# Side-chain replacements in a minibinder against DNA primase

The target was DNA primase, or a portion of it, with the sequence: MKRIIVDYKKLTPEILTLLVSRYPDGYDDKHIIVFKNSRNDTIEAVEVRTEDTIYLVKVSSRLASSMAAFDLEDQDNSAVAEPPKENVDSNTLKEESN

The starting minibinder had the sequence: NEYIDEAKLEAEVINAASEPGNMVINHVKTQPKISEREAMQIAGIFYEEFMEDIEKEKSPLKRKLMKKFLRRFLRKLRLRIELLMEAKKNQ

A model of the two together, with the target as the first chain:
């Protein structure tokens, strides 16, 4: 069995599908493997498996807190400086037909 | 070094992070039974590593642009989660 540490740059649709299949209700603390890599960084990962490979996928529980913090910066709604998205399909979602 | 082109630097950030970030958002979008908790956990895979890259980035301008990208990623994720929850209620 090969073991591969997966950062976001190595994510593939296959690995993401394995994550959903392995943890259909999401992972819990008991699924998190904590270790240090060769740079002495603490890595928190969950394991997903294929026929011959074990993927150690880095995870974070901090995302929910960060979403709240970024929303608190709504004063910086400077997204107005983004002109190139007028062709988005959001226009088609504005359907109010009955 | 004198030609710190903000647009070119922003393109570097987008080129490095857009594909993995979009892949995560698209995966959440294509899994109709995915829970909010699971969607957040999958998105956290991208978030954690990209946040580490932000913390390591020495260029203040590039770090600001990376935070801008991350904010857009989080906004897209939030929208997809809300659409997921809305679709379940319409069932």
């Amino acid at each position: 069995m090969k073991r591969i540490i997966v950062d976001y740059k190595k994510l593939t649709p296959e690995i993401l599908t394995l994550l959903v299949s392995r943890y259909p209700d999401g992972y819990d603390d008991k699924h998190i493997i904590v270790f240090k890599n060769s740079r002495n960084d603490t890595i928190e990962a969950v394991e997903v498996r294929t026929e011959d490979t074990i993927y150690l996928v880095k995870v974070s529980s901090r995302l929910a807190s960060s979403m709240a913090a970024f929303d608190l910066e709504d004063q910086d709604n400077s997204a107005v400086a983004e002109p190139p998205k007028e062709n988005v399909d959001s226009n088609t979602l504005k359907e109010e037909s009955n | 070094n004198e030609y710190i082109d903000e647009a070119k630097l922003e393109a570097e950030v987008i080129n490095a992070a857009s594909e993995p970030g979009n892949m995560v958002i698209n995966h959440v979008k294509t899994q109709p039974k995915i829970s909010e908790r699971e969607a957040m956990q999958i998105a956290g895979i991208f978030y954690e590593e990209f946040m580490e890259d932000i913390e390591k980035e020495k260029s203040p301008l590039k770090r600001k642009l990376m935070k801008k990208f991350l904010r857009r990623f989080l906004r897209k994720l939030r929208l997809r989660i809300e659409l997921l929850m809305e679709a379940k209620k319409n069932q």

All structures and effects on binding were computed, not measured.

## R78→W

On this prediction, R78→W in the binder's third helix would make binding weaker. Neither this candidate nor the starting design could be placed reliably on the target, so no contact explained the decline. The starting design remained the current lead.

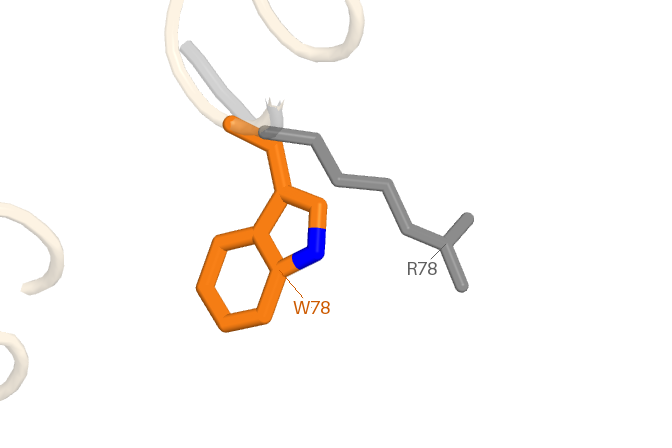
R78→W, with the old binder superposed on the new pose, the old side chain gray and the new orange; target residues, otherwise blue, were too distant to draw. Dashes in these pictures mark polar contacts in a single prediction; only those that persist from model to model count as bonds in the text.

## E49→G

Bearing the E49→G replacement in its second helix, the binder was predicted to bind the target far more strongly. A credible pose emerged, with G49 just grazing target Y8. Glycine has no side chain, so it probably left room for the tyrosine ring that glutamate had denied. This candidate became the current lead.

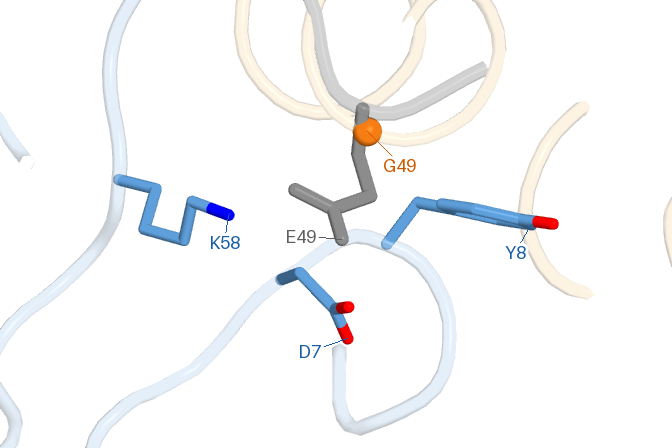
E49→G beside target D7, Y8 and K58.

## L74→F

Should L74→F be made, recognition of the target was expected to improve. Both side chains at this third-helix position rested against target F70, but the binder shifted. Binder I34 gained contact with target V20, and binder E38 packed against target G26 and hydrogen-bonded to its backbone. Binder P20, M23 and M40 lost target Y8, L11 and L63, respectively. Pairing two aromatic rings may have seated the binder more favorably, and F74 was carried forward with G49.

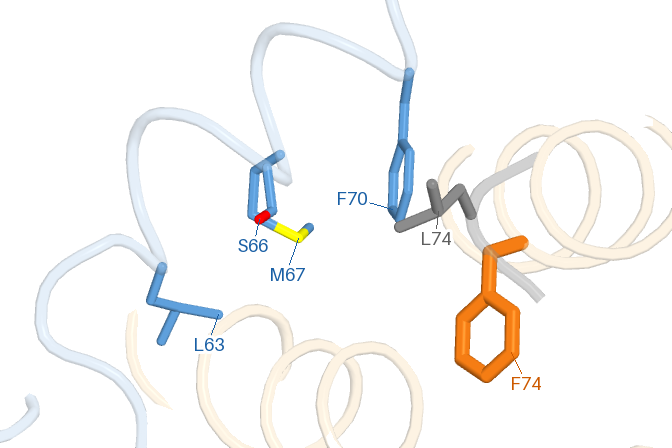
L74→F with target L63, S66, M67 and F70.

## E38→M

With E38→M in the second helix, the binder was predicted to grip the target better. Glutamate had touched target V20 and G26; methionine kept both and added Y23 and Y27, although it gave up the hydrogen bond to the G26 backbone. Binder H27 also gained hydrogen bonds to target T17 and the P13 backbone, and binder Q31 reached target V20. A flexible nonpolar chain probably suited this valine and tyrosine patch better than a charged one. M38 joined the current lead.

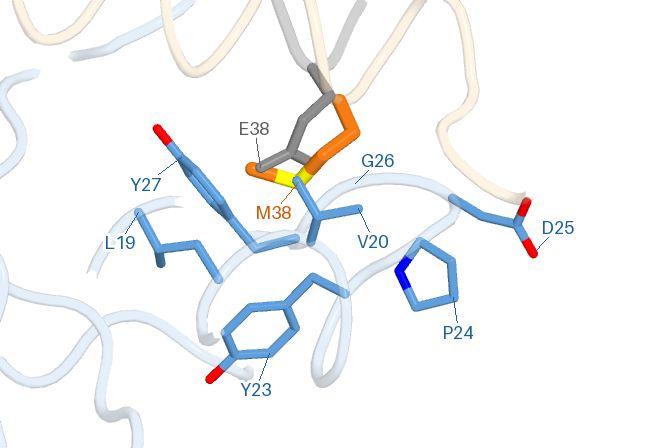
E38→M among target V20, Y23, G26 and Y27.

## Y47→L

Y47→L made no appreciable difference to predicted binding. The second-helix tyrosine had lain against target F70, whereas leucine only brushed target S66 and M67. Binder R71 picked up contact with F70, which may have offset the loss. The replacement was not kept.

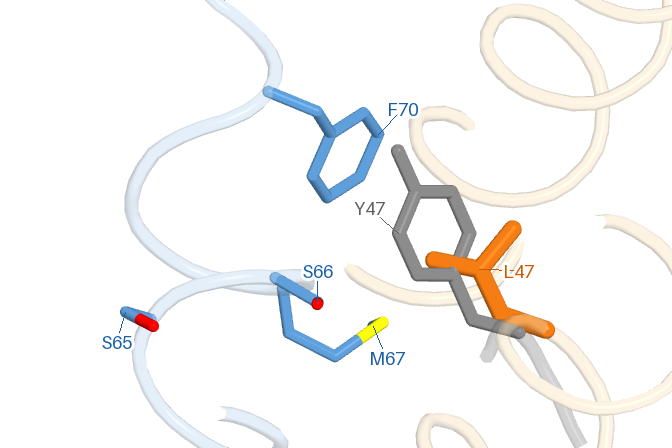
Y47→L near target S65, S66, M67 and F70.

## Q41→L

After Q41→L, the modelled strength of the interaction was essentially undisturbed. In the second helix, leucine preserved glutamine's packing against target G26 and Y27, lost its hydrogen bond to the Y27 backbone and reached target L63. Binder M38 exchanged target V20 for L19, and binder S35 stopped packing against target D25. Gains and losses apparently balanced, and the current lead stood.

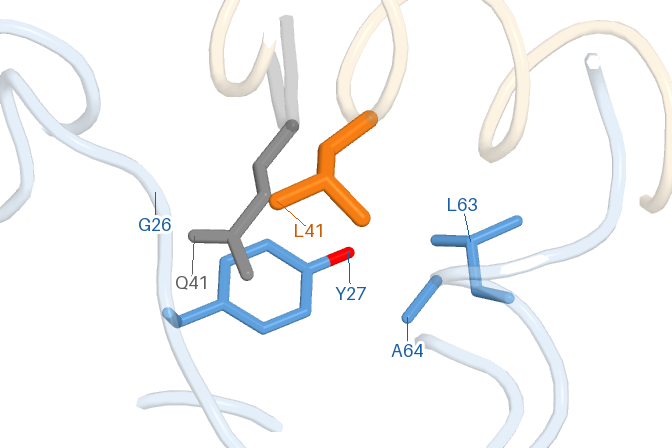
Q41→L with target G26, Y27, L63 and A64.

## F50→L

On this prediction, F50→L would leave binding much the same. Either side chain extended from the second helix to target Y8, suggesting that this contact did not require an aromatic partner. Binder M38 lost touch with target V20 at no evident cost. F50 was retained.

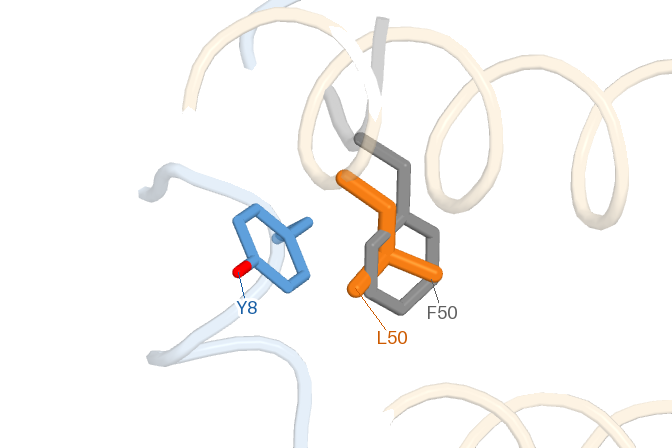
F50→L beside target Y8.

## Y47→H

Bearing Y47→H, the binder was expected to bind with roughly unchanged strength. Histidine settled against target A69 instead of F70. As with leucine, the tyrosine's contact with the target ring appeared dispensable, but the alternative offered no advantage and was not adopted.

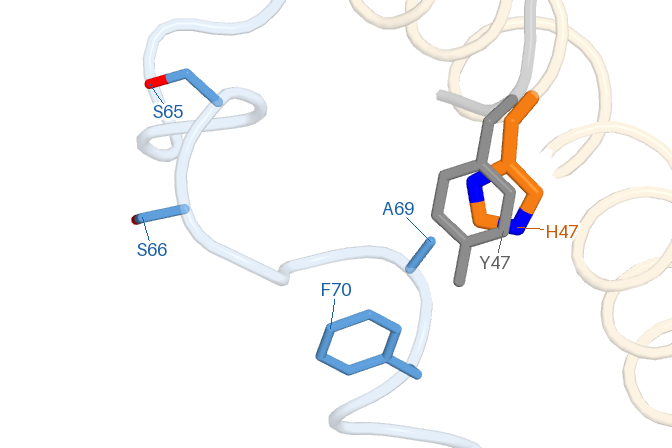
Y47→H near target S65, S66, A69 and F70.

## R80→K

Were R80→K made, predicted recognition would continue largely unaltered. Neither residue at this third-helix position engaged the target consistently, and the positive charge was conserved. A new contact between binder R71 and target E73 brought no clear benefit, so the current lead was unchanged.

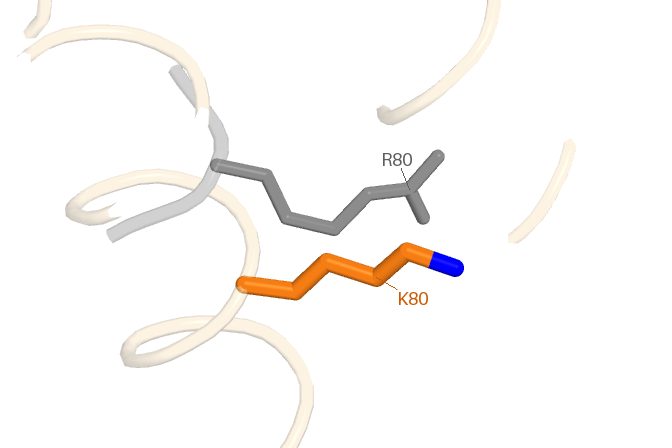
R80→K, with no target residue near enough to draw.

## R37→M

With R37→M, the modelled binder gripped the target about as well as before. From the second helix, arginine had hydrogen-bonded to the backbone of target D25 and Y27 and formed a salt bridge with D28. Methionine merely skimmed target D25 and G26. The polar contacts may have been worth little on balance because water competes for such groups. R37 stayed.

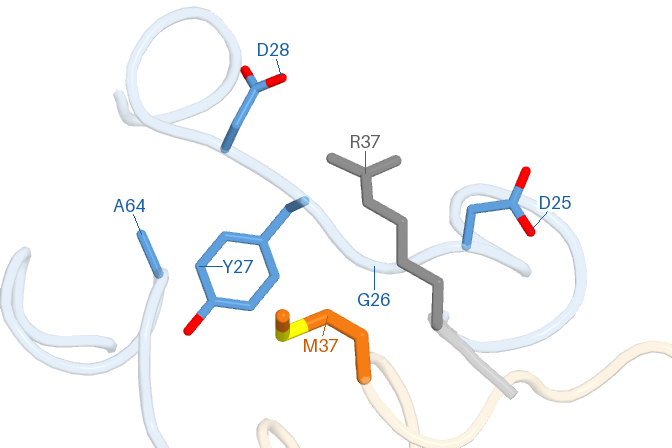
R37→M with target D25, G26, Y27 and D28.

## E48→R

E48→R left computed binding about the same. Glutamate had packed from the second helix against target S60, and arginine touched both V59 and S60. Meanwhile, binder M40 parted from target M67, and binder E52 lost its salt bridge to target K58. The added packing possibly compensated for these losses, but the charge reversal was not carried forward.

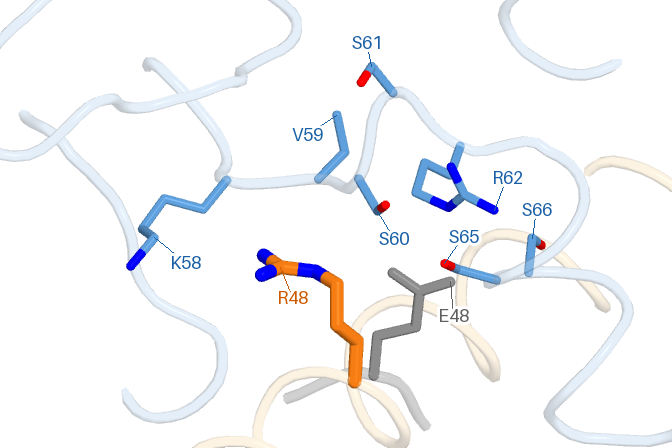
E48→R alongside target K58, V59, S60 and R62.

## F74→V

Owing to F74→V, the predicted interaction was severely undermined. Valine met target D71 instead of F70, and the binder moved. Binder H27 lost its packing against target P13 and its hydrogen bonds to the P13 and T17 backbone. Binder R37 gained target G26, while binder P20 and M23 regained the contacts with target Y8 and L11 seen when position 74 was leucine.

Both smaller aliphatic residues thus fared worse than phenylalanine, suggesting that its ring helped set the orientation of the whole binder. The current lead kept F74.

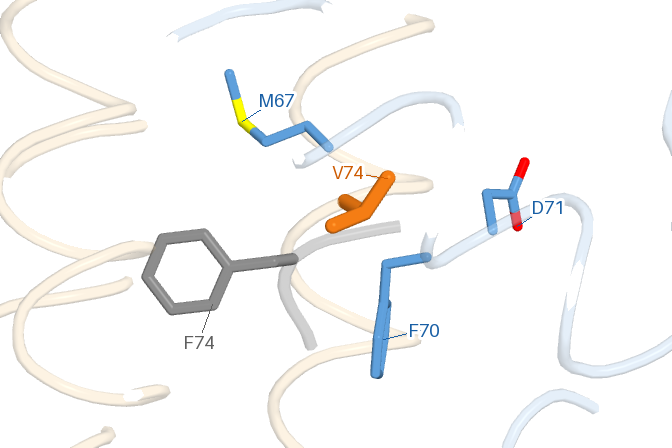
F74→V with target M67, F70 and D71, the old binder superposed on the new pose.

## R78→I

On this prediction, R78→I would make binding no different to speak of. In the current lead, arginine lay against target M67 and formed a salt bridge with D71. Isoleucine made no lasting contact, and the pose changed. The contacts did not explain why this was tolerated when tryptophan, tried in the starting design, had been unfavorable. R78 was retained.

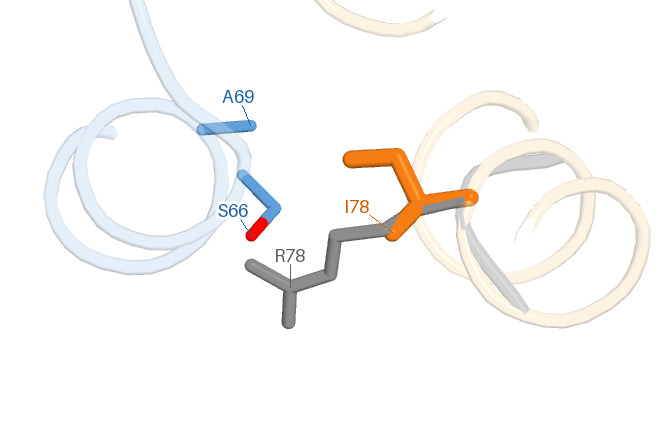
R78→I near target S66 and A69, the old binder superposed on the new pose.

## G49→V

Bearing G49→V, the binder was predicted to bind far less strongly. Valine packed against target Y8, which glycine had scarcely touched, but binder D53 lost both its own packing against Y8 and its salt bridge to target K9. New contacts from binder M38 to target L19 and from binder R71 to target E73 did not make up for this. The branched side chain probably acted as a wedge between the two helices, and the candidate was set aside.

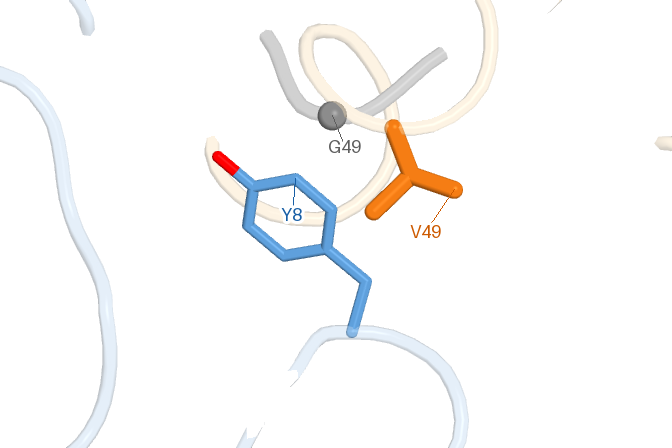
G49→V beside target Y8.

## G49→F

Should G49→F be made, recognition was expected to deteriorate. Phenylalanine lay against target D7 and Y8, and binder M38 gained target L19. However, binder D53 lost its hydrogen bond and packing with target Y8, together with its salt bridge to K9.

The penalty was smaller than for valine, so size alone did not account for it. Still, glutamate, valine and phenylalanine all ranked below glycine, consistent with a site that had little room for a side chain. G49 stayed.

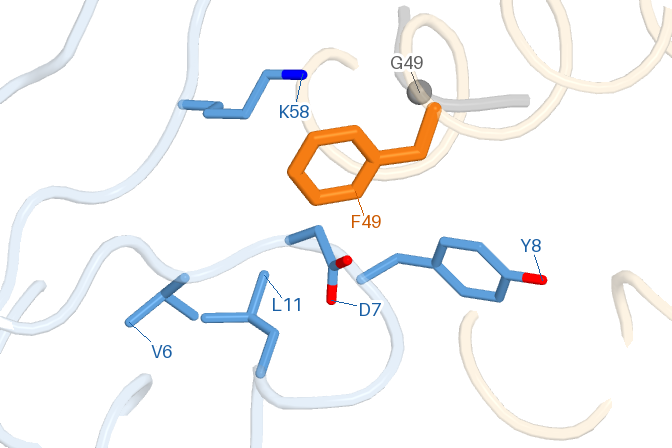
G49→F among target V6, D7, Y8, L11 and K58.

## F50→M

With F50→M, the binder's predicted grip was about the same. Methionine maintained the contact with target Y8, as leucine had, and binder R71 gained a salt bridge to target E73. Several sizeable nonpolar side chains therefore seemed adequate here, and the current lead stood.

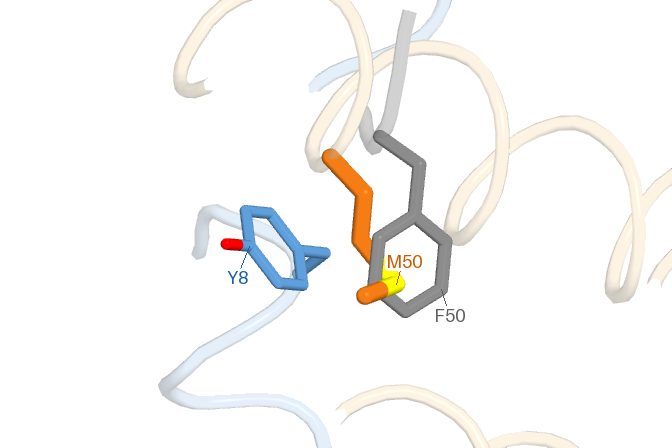
F50→M beside target Y8.

## E38→M/E49→G/L74→F

The best design overall carried E38→M/E49→G/L74→F. It ranked far above the start in predicted binding, and its interface was modelled with confidence.

Its sequence was: NEYIDEAKLEAEVINAASEPGNMVINHVKTQPKISERMAMQIAGIFYEGFMEDIEKEKSPLKRKLMKKFLRRFFRKLRLRIELLMEAKKNQ

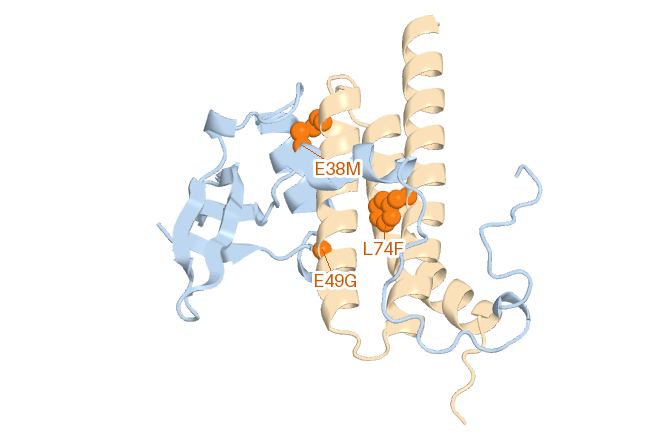
The final complex, with the target pale blue, the binder pale orange and the replaced residues M38, G49 and F74 as orange spheres.

## What the predictions favored

The predictions favored three features of the binder: glycine at position 49, opposite target Y8; phenylalanine at 74, against target F70; and nonpolar methionine at 38, in the patch formed by target V20, Y23, G26 and Y27. They argued against adding a side chain at 49, using a smaller aliphatic residue at 74 or leaving glutamate at 38.

Around these positions, binder M23 and H27 met the target helix bearing P13 and L16, binder F46 packed against target Y8, L11 and L16, and binder D53 engaged target Y8 and K9. None was replaced, so their requirements remained untested, although lost H27 or D53 contacts accompanied the largest declines.

Binder position 50 accepted each nonpolar residue tried, and positions 37, 41, 47, 48 and 80 tolerated their replacements, as 78 did isoleucine. Individual salt bridges often came and went with little predicted effect. Overall, the predictions favored fit over additional charged contacts: clearance beside target Y8, an aromatic partner for F70 and nonpolar packing between V20 and Y27.